Student: Which surface of the target, a tail fiber assembly protein from unclassified Caudoviricetes, does this nanobody cover?

The target sequence is: MAITCTWSVSDMQHTDATGGVFLVYWSCVAASDGTPSYTATEGGKLRCEPDPSAPGYIAYADLTEADVLGWVYNSLIEGDETAAEAKARVEADRTAKVQGQIDRAATTASGVPWSTDPEIVGPVE

The starting binder sequence is: QVQLVESGGGLVQPGRSLRLSCAASGYTVSDYNMAWYRQAPGKQRELVASILLYGMILYADSVKGRFTISRDNGKNTVYLQMNSLKPEDTAVYYCNVLNIKYWGQGTQVTVSS

The predicted pose of the binder on its target:
């Protein structure tokens, strides 16, 4: 099974007068391919402050999801990580969670021995 | 030759304020994502505030509403205004370009009654 992490921004709040974003709702979803698909989600709210005096200030209408995810990665830094390292850490943690679900499904069975039907062995939902 | 020098630390009582300065040479601070970090004894260094290119400022949850990062491009200096200081703010404070793993001496902030 392959596990893929997908980052997204589901919503933002901005000050109408300036277009300045002050709140971002984000998530990172690790998901396995196949059926069933196992998932693990990390998510949160990022509170931030626009700095309109900055050279090259990006207007609200010109923001991309990649720009905003850059802010999210920077907000996740622990210790002296780079933003790329923080991103990778969150992805690794979510991936390990999904892998644990896969491993348990591969080694767990359900049913009762007194049933007239054969006991079913396979992935746990 | 690139150099960042932190200053403005000290011993203060809880509820008081300090302003930290980060004077840069060899950098133009407006060209980089700049940040303040802190490290308390026995703890991992943590990002406190960052001032990103193209107009975004980020704060750690523990300091929001109390700390303000700013830059003065004319003086090539980044500031951290720290208000309503608490004992848990006690740490060595470092200025750096975000994502760079070289560290100066920092400036000690001690909040104690």
């Amino acid at each position: 099974m392959a596990i893929t992490c997908t980052w997204s921004v589901s919503d933002m709040q901005h000050t109408d007068a300036t277009g300045g974003v002050f709140l971002v709702y984000w998530s990172c979803v690790a998901a396995s391919d196949g059926t069933p698909s196992y998932t693990a989600t990390e998510g949160g709210k990022l509170r931030c402050e626009p700095d309109p005096s900055a050279p090259g200030y990006i207007a609200y209408a010109d923001l991309t999801e990649a720009d905003v995810l850059g802010w999210v990665y920077n907000s996740l830094i622990e210790g002296d990580e780079t933003a790329a390292e923080a991103k990778a850490r969150v992805e690794a943690d979510r991936t390990a969670k999904v892998q644990g679900q896969i491993d348990r499904a591969a080694t767990t069975a359900s049913g009762v021995p007194w049933s007239t039907d054969p006991e079913i062995v396979g992935p746990v939902e | 030759q690139v150099q960042l020098v932190e200053s403005g630390g000290g011993l203060v009582q809880p509820g008081r304020s300090l302003r930290l300065s980060c004077a840069a040479s060899g950098y133009t601070v407006s060209d980089y994502n700049m940040a303040w970090y802190r490290q308390a004894p026995g703890k991992q260094r943590e990002l406190v505030a960052s001032i990103l290119l193209y107009g975004m400022i980020l704060y750690a949850d523990s300091v929001k509403g109390r700390f303000t990062i700013s830059r003065d491009n004319g003086k090539n200096t980044v500031y951290l205004q720290m208000n309503s200081l608490k004992p848990e703010d006690t740490a060595v404070y470092y200025c750096n370009v975000l994502n760079i793993k070289y560290w100066g001496q920092g400036t000690q902030v001690t909040v104690s009654s």

Tutor: With each chain numbered sequentially, not by an antibody scheme, the binder's CDR2 lies along the target's strand and loop from L46 to I58, and against helical W71, N74 and S75. CDR3 and framework residues cover the target's stretch from N74 to E85. All structures and effects on binding here are computed estimates, not measurements.

Student: Is the mutant with L52M, I57K and N99G an improvement over the starting binder, our initial reference?

Tutor: No, it is predicted to be a large step backward. In the reference, binder L52 rests on target W71, binder I57 pairs its backbone with target E49, and binder N99 hydrogen-bonds to the backbone of target A83. The mutant has no reliable pose, and no single replacement can be blamed.

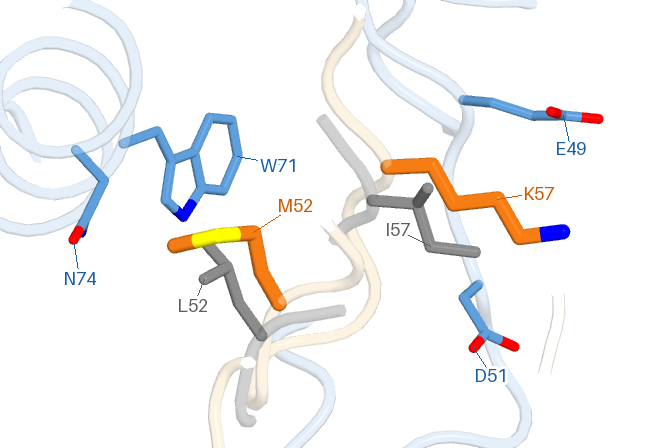
I57K and L52M near target E49, D51, W71 and N74, with old side chains gray, new ones orange and target residues blue. Throughout, dashed lines are the polar contacts of just the one model drawn; the text follows the consensus of the predictions, so the two can differ.

Student: What would you anticipate from G55W?

Tutor: A steep decline in predicted binding. Binder G55 forms a backbone hydrogen bond with target D51, and with tryptophan there the binder cannot be placed confidently. Glycine may allow a close approach or a backbone turn that a bulky residue cannot.

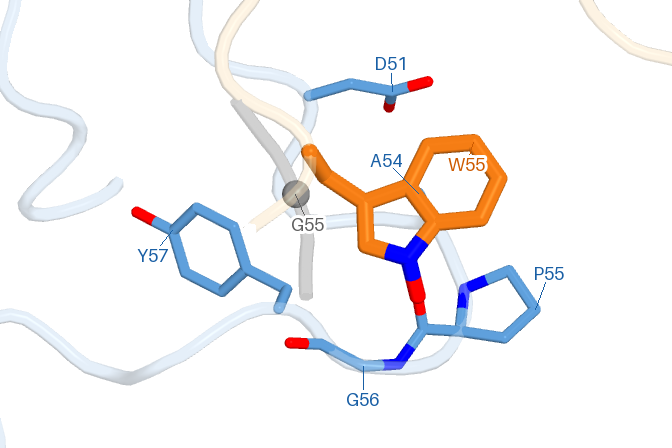
G55W beside target D51, A54, P55, G56 and Y57.

Student: Do Y54G, L58F and L98F together reduce the binder's hold?

Tutor: Yes, the modelled hold is greatly reduced. In the reference, binder Y54 lies against target G56 and I58, binder L58 nestles among target L46, C48, N74 and S75, and binder L98 meets target N74. Losing one ring could remove packing and adding others could cause crowding, but no dependable pose shows which matters.

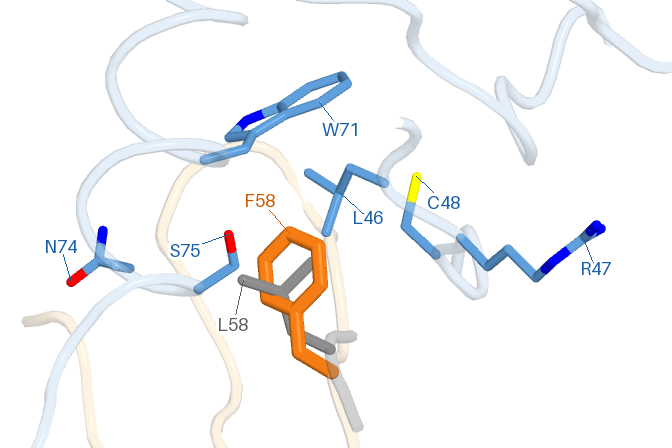
L58F among target L46, C48, W71, N74 and S75.

Student: Does I51R weaken or strengthen the association?

Tutor: It is predicted to weaken it severely. Binder I51 only grazes target D51, so its contacts don't explain why the mutant lacks a settled pose. Perhaps isoleucine supports the shape of CDR2 in a way that a long, charged side chain cannot.

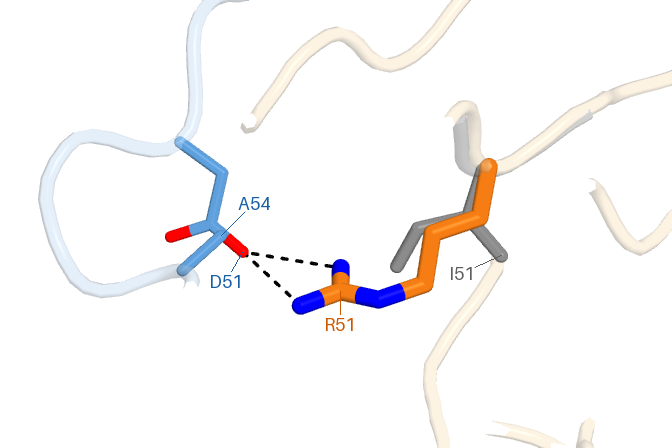
I51R near target D51 and A54.

Student: Does combining G55R with N99H improve on the reference?

Tutor: No, predicted binding is far worse. The reference's G55 and N99 hydrogen-bond to the target backbone at D51 and A83 respectively, while the mutant's placement is uncertain. Like the tryptophan result, this fits a need for glycine at binder position 55, though the histidine may contribute.

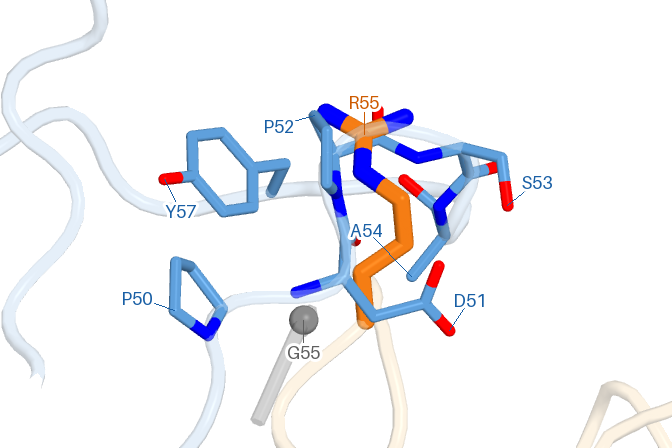
G55R, laid onto the reference's pose, near target P50, D51, S53 and Y57.

Student: What should I expect from Y54F, L58F and Y59R?

Tutor: A large computed decline, with no trustworthy pose. Binder position 54 loses its hydroxyl, position 58 grows bulkier, and position 59 loses the ring that leans on target E49. L58F now appears in two poor mutants, which suggests limited room there, but neither isolates it.

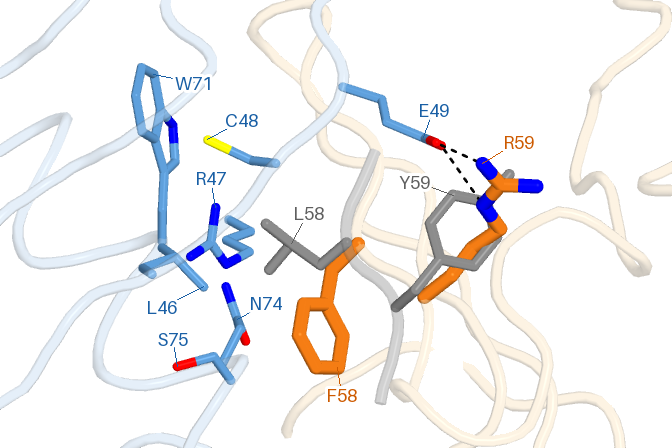
L58F and Y59R with target L46, C48, E49, N74 and S75.

Student: Do Y54Q and L58V loosen the grip on the target?

Tutor: Yes, the predicted grip is much looser, and the new contacts cannot be assigned. Glutamine lacks the flat ring that binder Y54 offers target G56 and I58, and valine may be too short to span target L46, C48, N74 and S75. Either loss could be responsible.

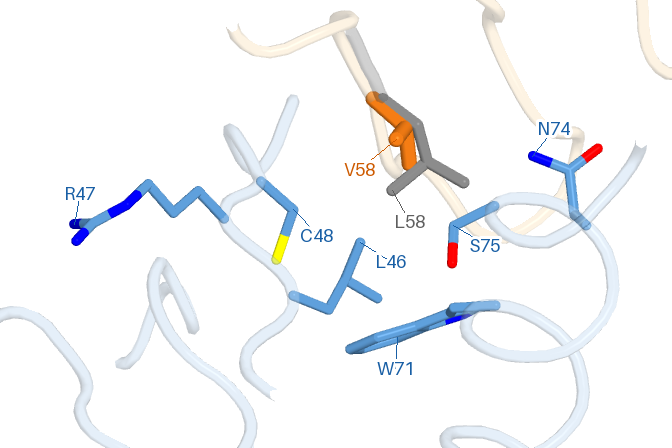
L58V among target L46, C48, W71, N74 and S75.

Student: Is the association weaker or stronger with Y54H, I57F and Y59N?

Tutor: Much weaker, by prediction, and no clear pose emerges. All three positions touch the target's loop in the reference, with binder I57 and Y59 both against target E49. Reshaping them together may spoil the fit of CDR2 along that loop.

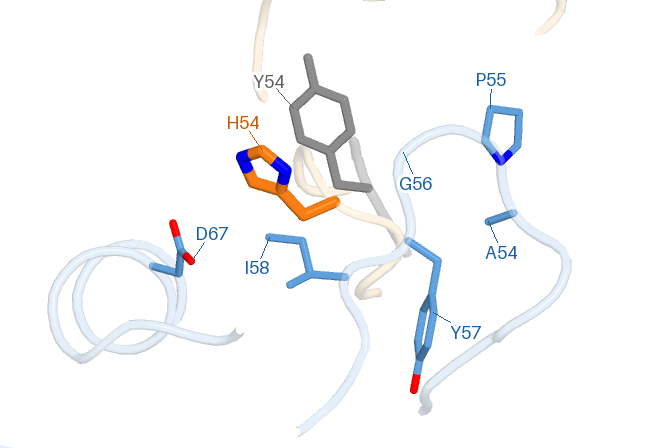
Y54H near target P55, G56, I58 and D67.

Student: Is the mutant with Y54W and N99S a better binder?

Tutor: No, it is expected to be far poorer. Tryptophan may fit badly against target G56 and I58, and serine may not reach the backbone of target A83 as binder N99 does. Without a credible pose, both remain guesses.

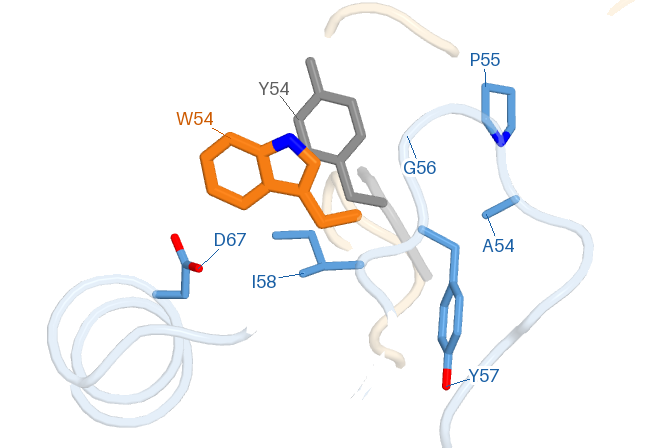
Y54W near target G56, Y57, I58 and D67.

Student: What outcome would you anticipate for N99D?

Tutor: A large improvement in predicted binding, so this mutant becomes the reference. Like asparagine, binder D99 rests on target T82 and hydrogen-bonds to the backbone of target A83. Elsewhere, binder L52 gains contact with target N74. The unchanged local contacts don't explain the gain, but A83 lies at the start of a helix, where exposed backbone NH groups often favor a negative charge. Aspartate may therefore make a better version of the same bond.

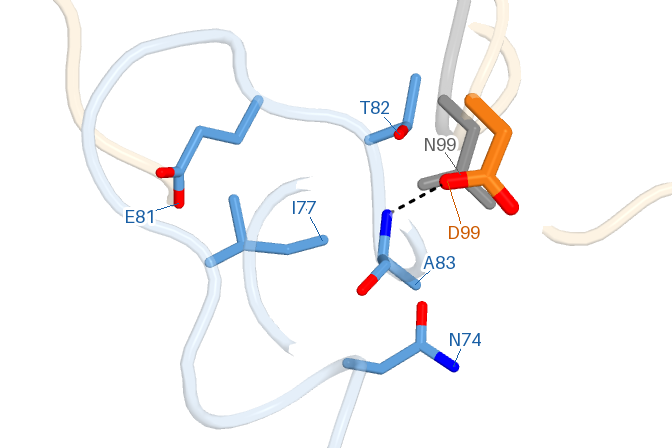
N99D with target N74, I77, E81, T82 and A83.

Student: With D99 in place, does I57K reduce the hold?

Tutor: No, the predicted hold is essentially unaffected, and the reference stays. Binder K57 keeps the backbone bond to target E49 and the packing on target E49 and D51, and adds a salt bridge to E49. The cost of pulling those charges from water may offset their attraction.

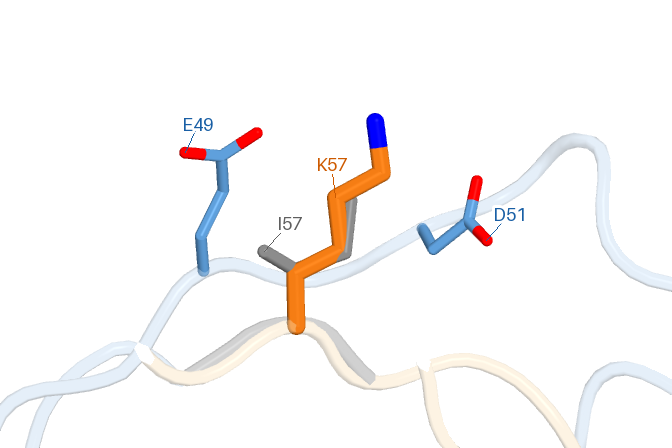
I57K beside target E49 and D51.

Student: Does I57R with L58Q weaken or strengthen the association?

Tutor: It weakens the modelled association sharply, leaving no convincing pose. Since binder position 57 tolerates lysine, suspicion leans toward L58Q, which puts a polar amide where leucine meets target L46 and C48. Arginine is not cleared, however.

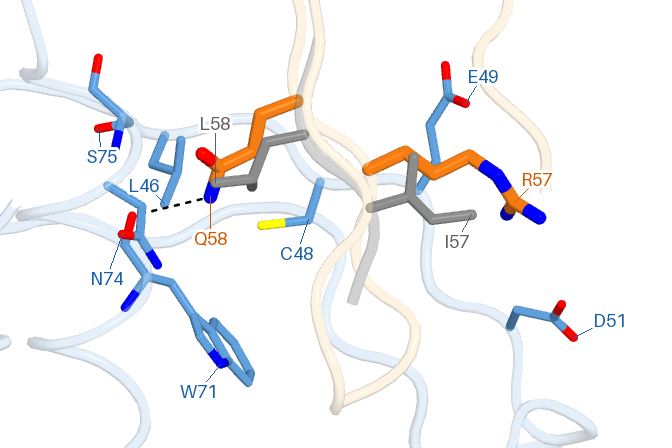
L58Q and I57R with target L46, C48, E49, D51 and S75.

Student: Are L52T, I57Y and Y59K an improvement over the reference?

Tutor: No, they are a major predicted setback. In the reference, binder L52 covers target W71 and N74, while binder I57 and Y59 touch target E49. Smaller, more polar threonine may cover the tryptophan poorly, but the pose is unresolved and the three effects cannot be separated.

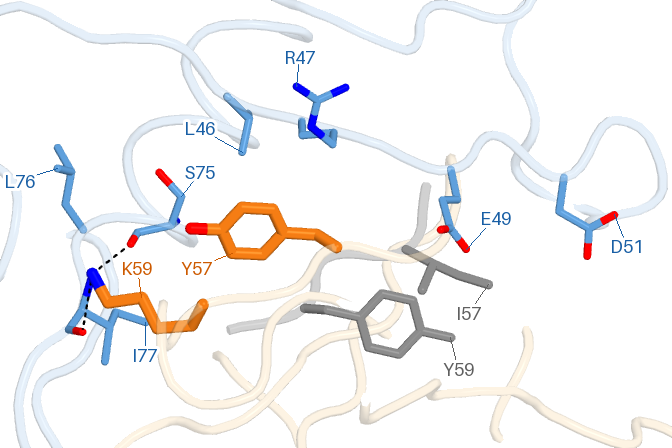
I57Y and Y59K near target L46, R47, E49 and D51.

Student: What would L53I with I100K do to binding?

Tutor: The prediction is a steep decline. Neither binder L53 nor I100 has a steady target contact. In the mutant, I53 just brushes target A54 and G56, and K100 still has no lasting partner. The contacts don't explain this result, though altered loop shapes might.

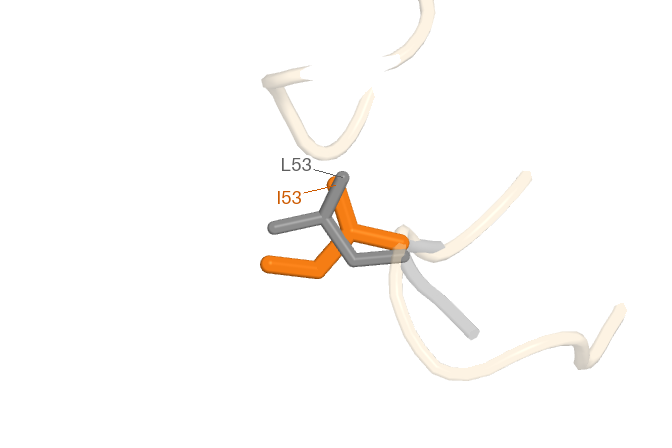
L53I, with no target residue close enough to be drawn.

Student: Does Y54M alone reduce the hold?

Tutor: Yes, the computed hold is reduced. Binder Y54 lies against both target G56 and I58, whereas M54 keeps only I58. A flexible chain apparently covers this stretch of loop less well than the ring does in this reference.

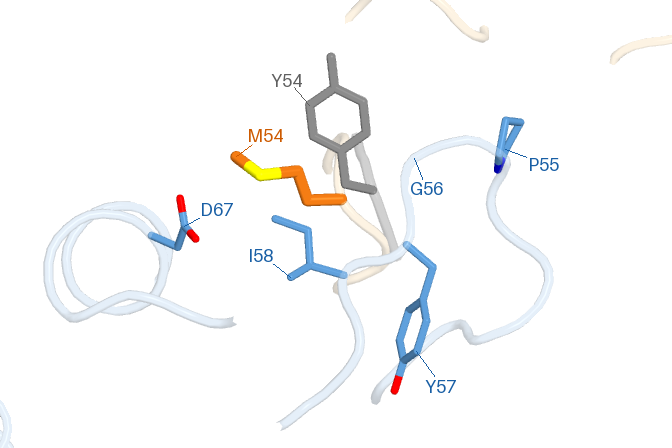
Y54M near target P55, G56, Y57, I58 and D67.

Student: Do M56I and I57K together weaken or strengthen the association?

Tutor: They are predicted to strengthen it, and both join N99D in the reference. Binder I56 keeps methionine's contacts with target C48 and W71 but gives up E49 and P50, while binder K57 forms its salt bridge to target E49. Binder Y54 gains a backbone hydrogen bond with target I58, and binder Y59 a hydrogen bond to target E49. As I57K alone changes little, the gain seems to need M56I, by itself or with the lysine. The stiffer, branched side chain may help seat CDR2.

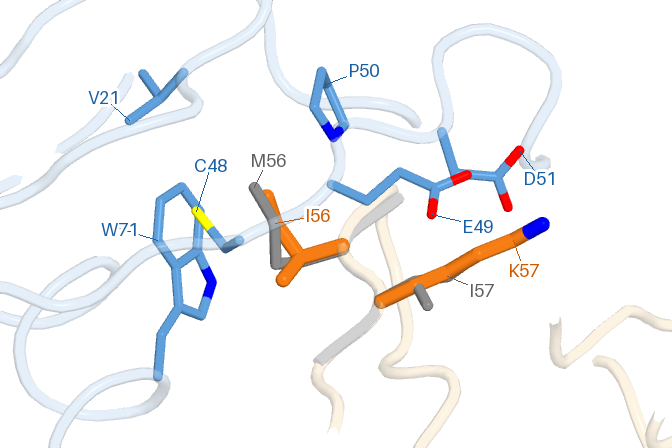
M56I and I57K with target C48, E49, P50, D51 and W71.

Student: Is the mutant with L53T, Y54M and L98V an improvement on that reference?

Tutor: Yes, predicted binding improves, and all three are carried forward. Binder T53 lightly touches target A54, G56 and Y57, where leucine has no steady contact. Binder M54 loses target G56 and the backbone bond to I58, but lies against target I58 and D67. Binder V98, like the reference's leucine, only skims target N74 and I77. Elsewhere, binder S30 and R45 gain packing on target P55 and D80 respectively. Y54M alone is unfavorable in the earlier reference, so context may matter, and no one replacement earns the credit.

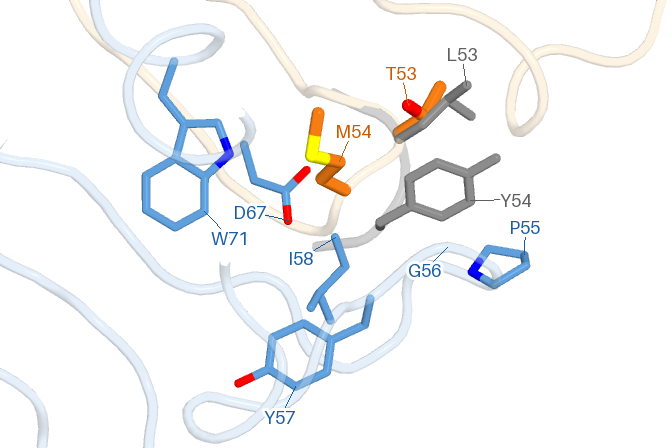
Y54M and L53T near target P55, G56, Y57, I58 and D67.

Student: Which design is best overall?

Tutor: That mutant, carrying L53T, Y54M, M56I, I57K, L98V and N99D. It has a confidently modelled interface and is predicted to bind far better than the start.

Its sequence is: QVQLVESGGGLVQPGRSLRLSCAASGYTVSDYNMAWYRQAPGKQRELVASILTMGIKLYADSVKGRFTISRDNGKNTVYLQMNSLKPEDTAVYYCNVVDIKYWGQGTQVTVSS

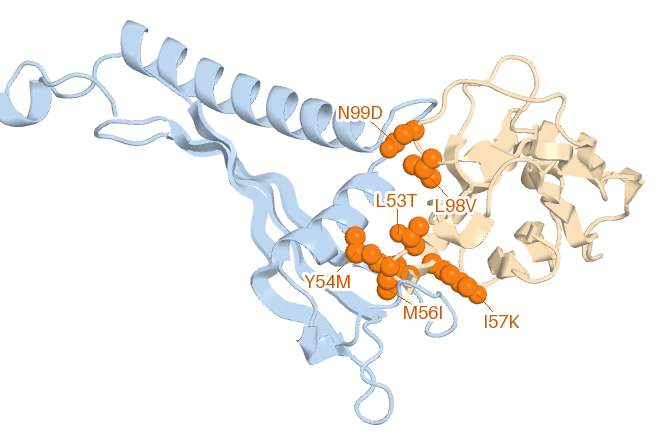
The whole final complex, with the target pale blue, the binder pale orange and side chains that differ from the start as orange spheres.

Student: What does this target want from a binder?

Tutor: The predictions favor a CDR2 that pairs its backbone with target D51 and E49 through binder G55 and position 57, where isoleucine or lysine can serve. Around it they favor medium-sized aliphatic side chains, binder L52, I56 and L58, over the target patch of L46, C48, W71 and N74, with binder Y59 against target E49. Binder position 54 suits tyrosine or, in the right company, methionine.

In CDR3, the clearest single predicted gain is aspartate at binder position 99, facing the backbone of target A83. Acidic target residues find partners in salt bridges, with binder R45, K57, R71 and K101 meeting target D80, E49, D51 and E85 respectively, although an added bridge alone need not help.

The predictions disfavor bulk at binder position 55 and arginine at 51. Every mutant that replaces binder L52, L58 or Y59 also fares badly, but always alongside other replacements, so keeping those three is a less certain recommendation.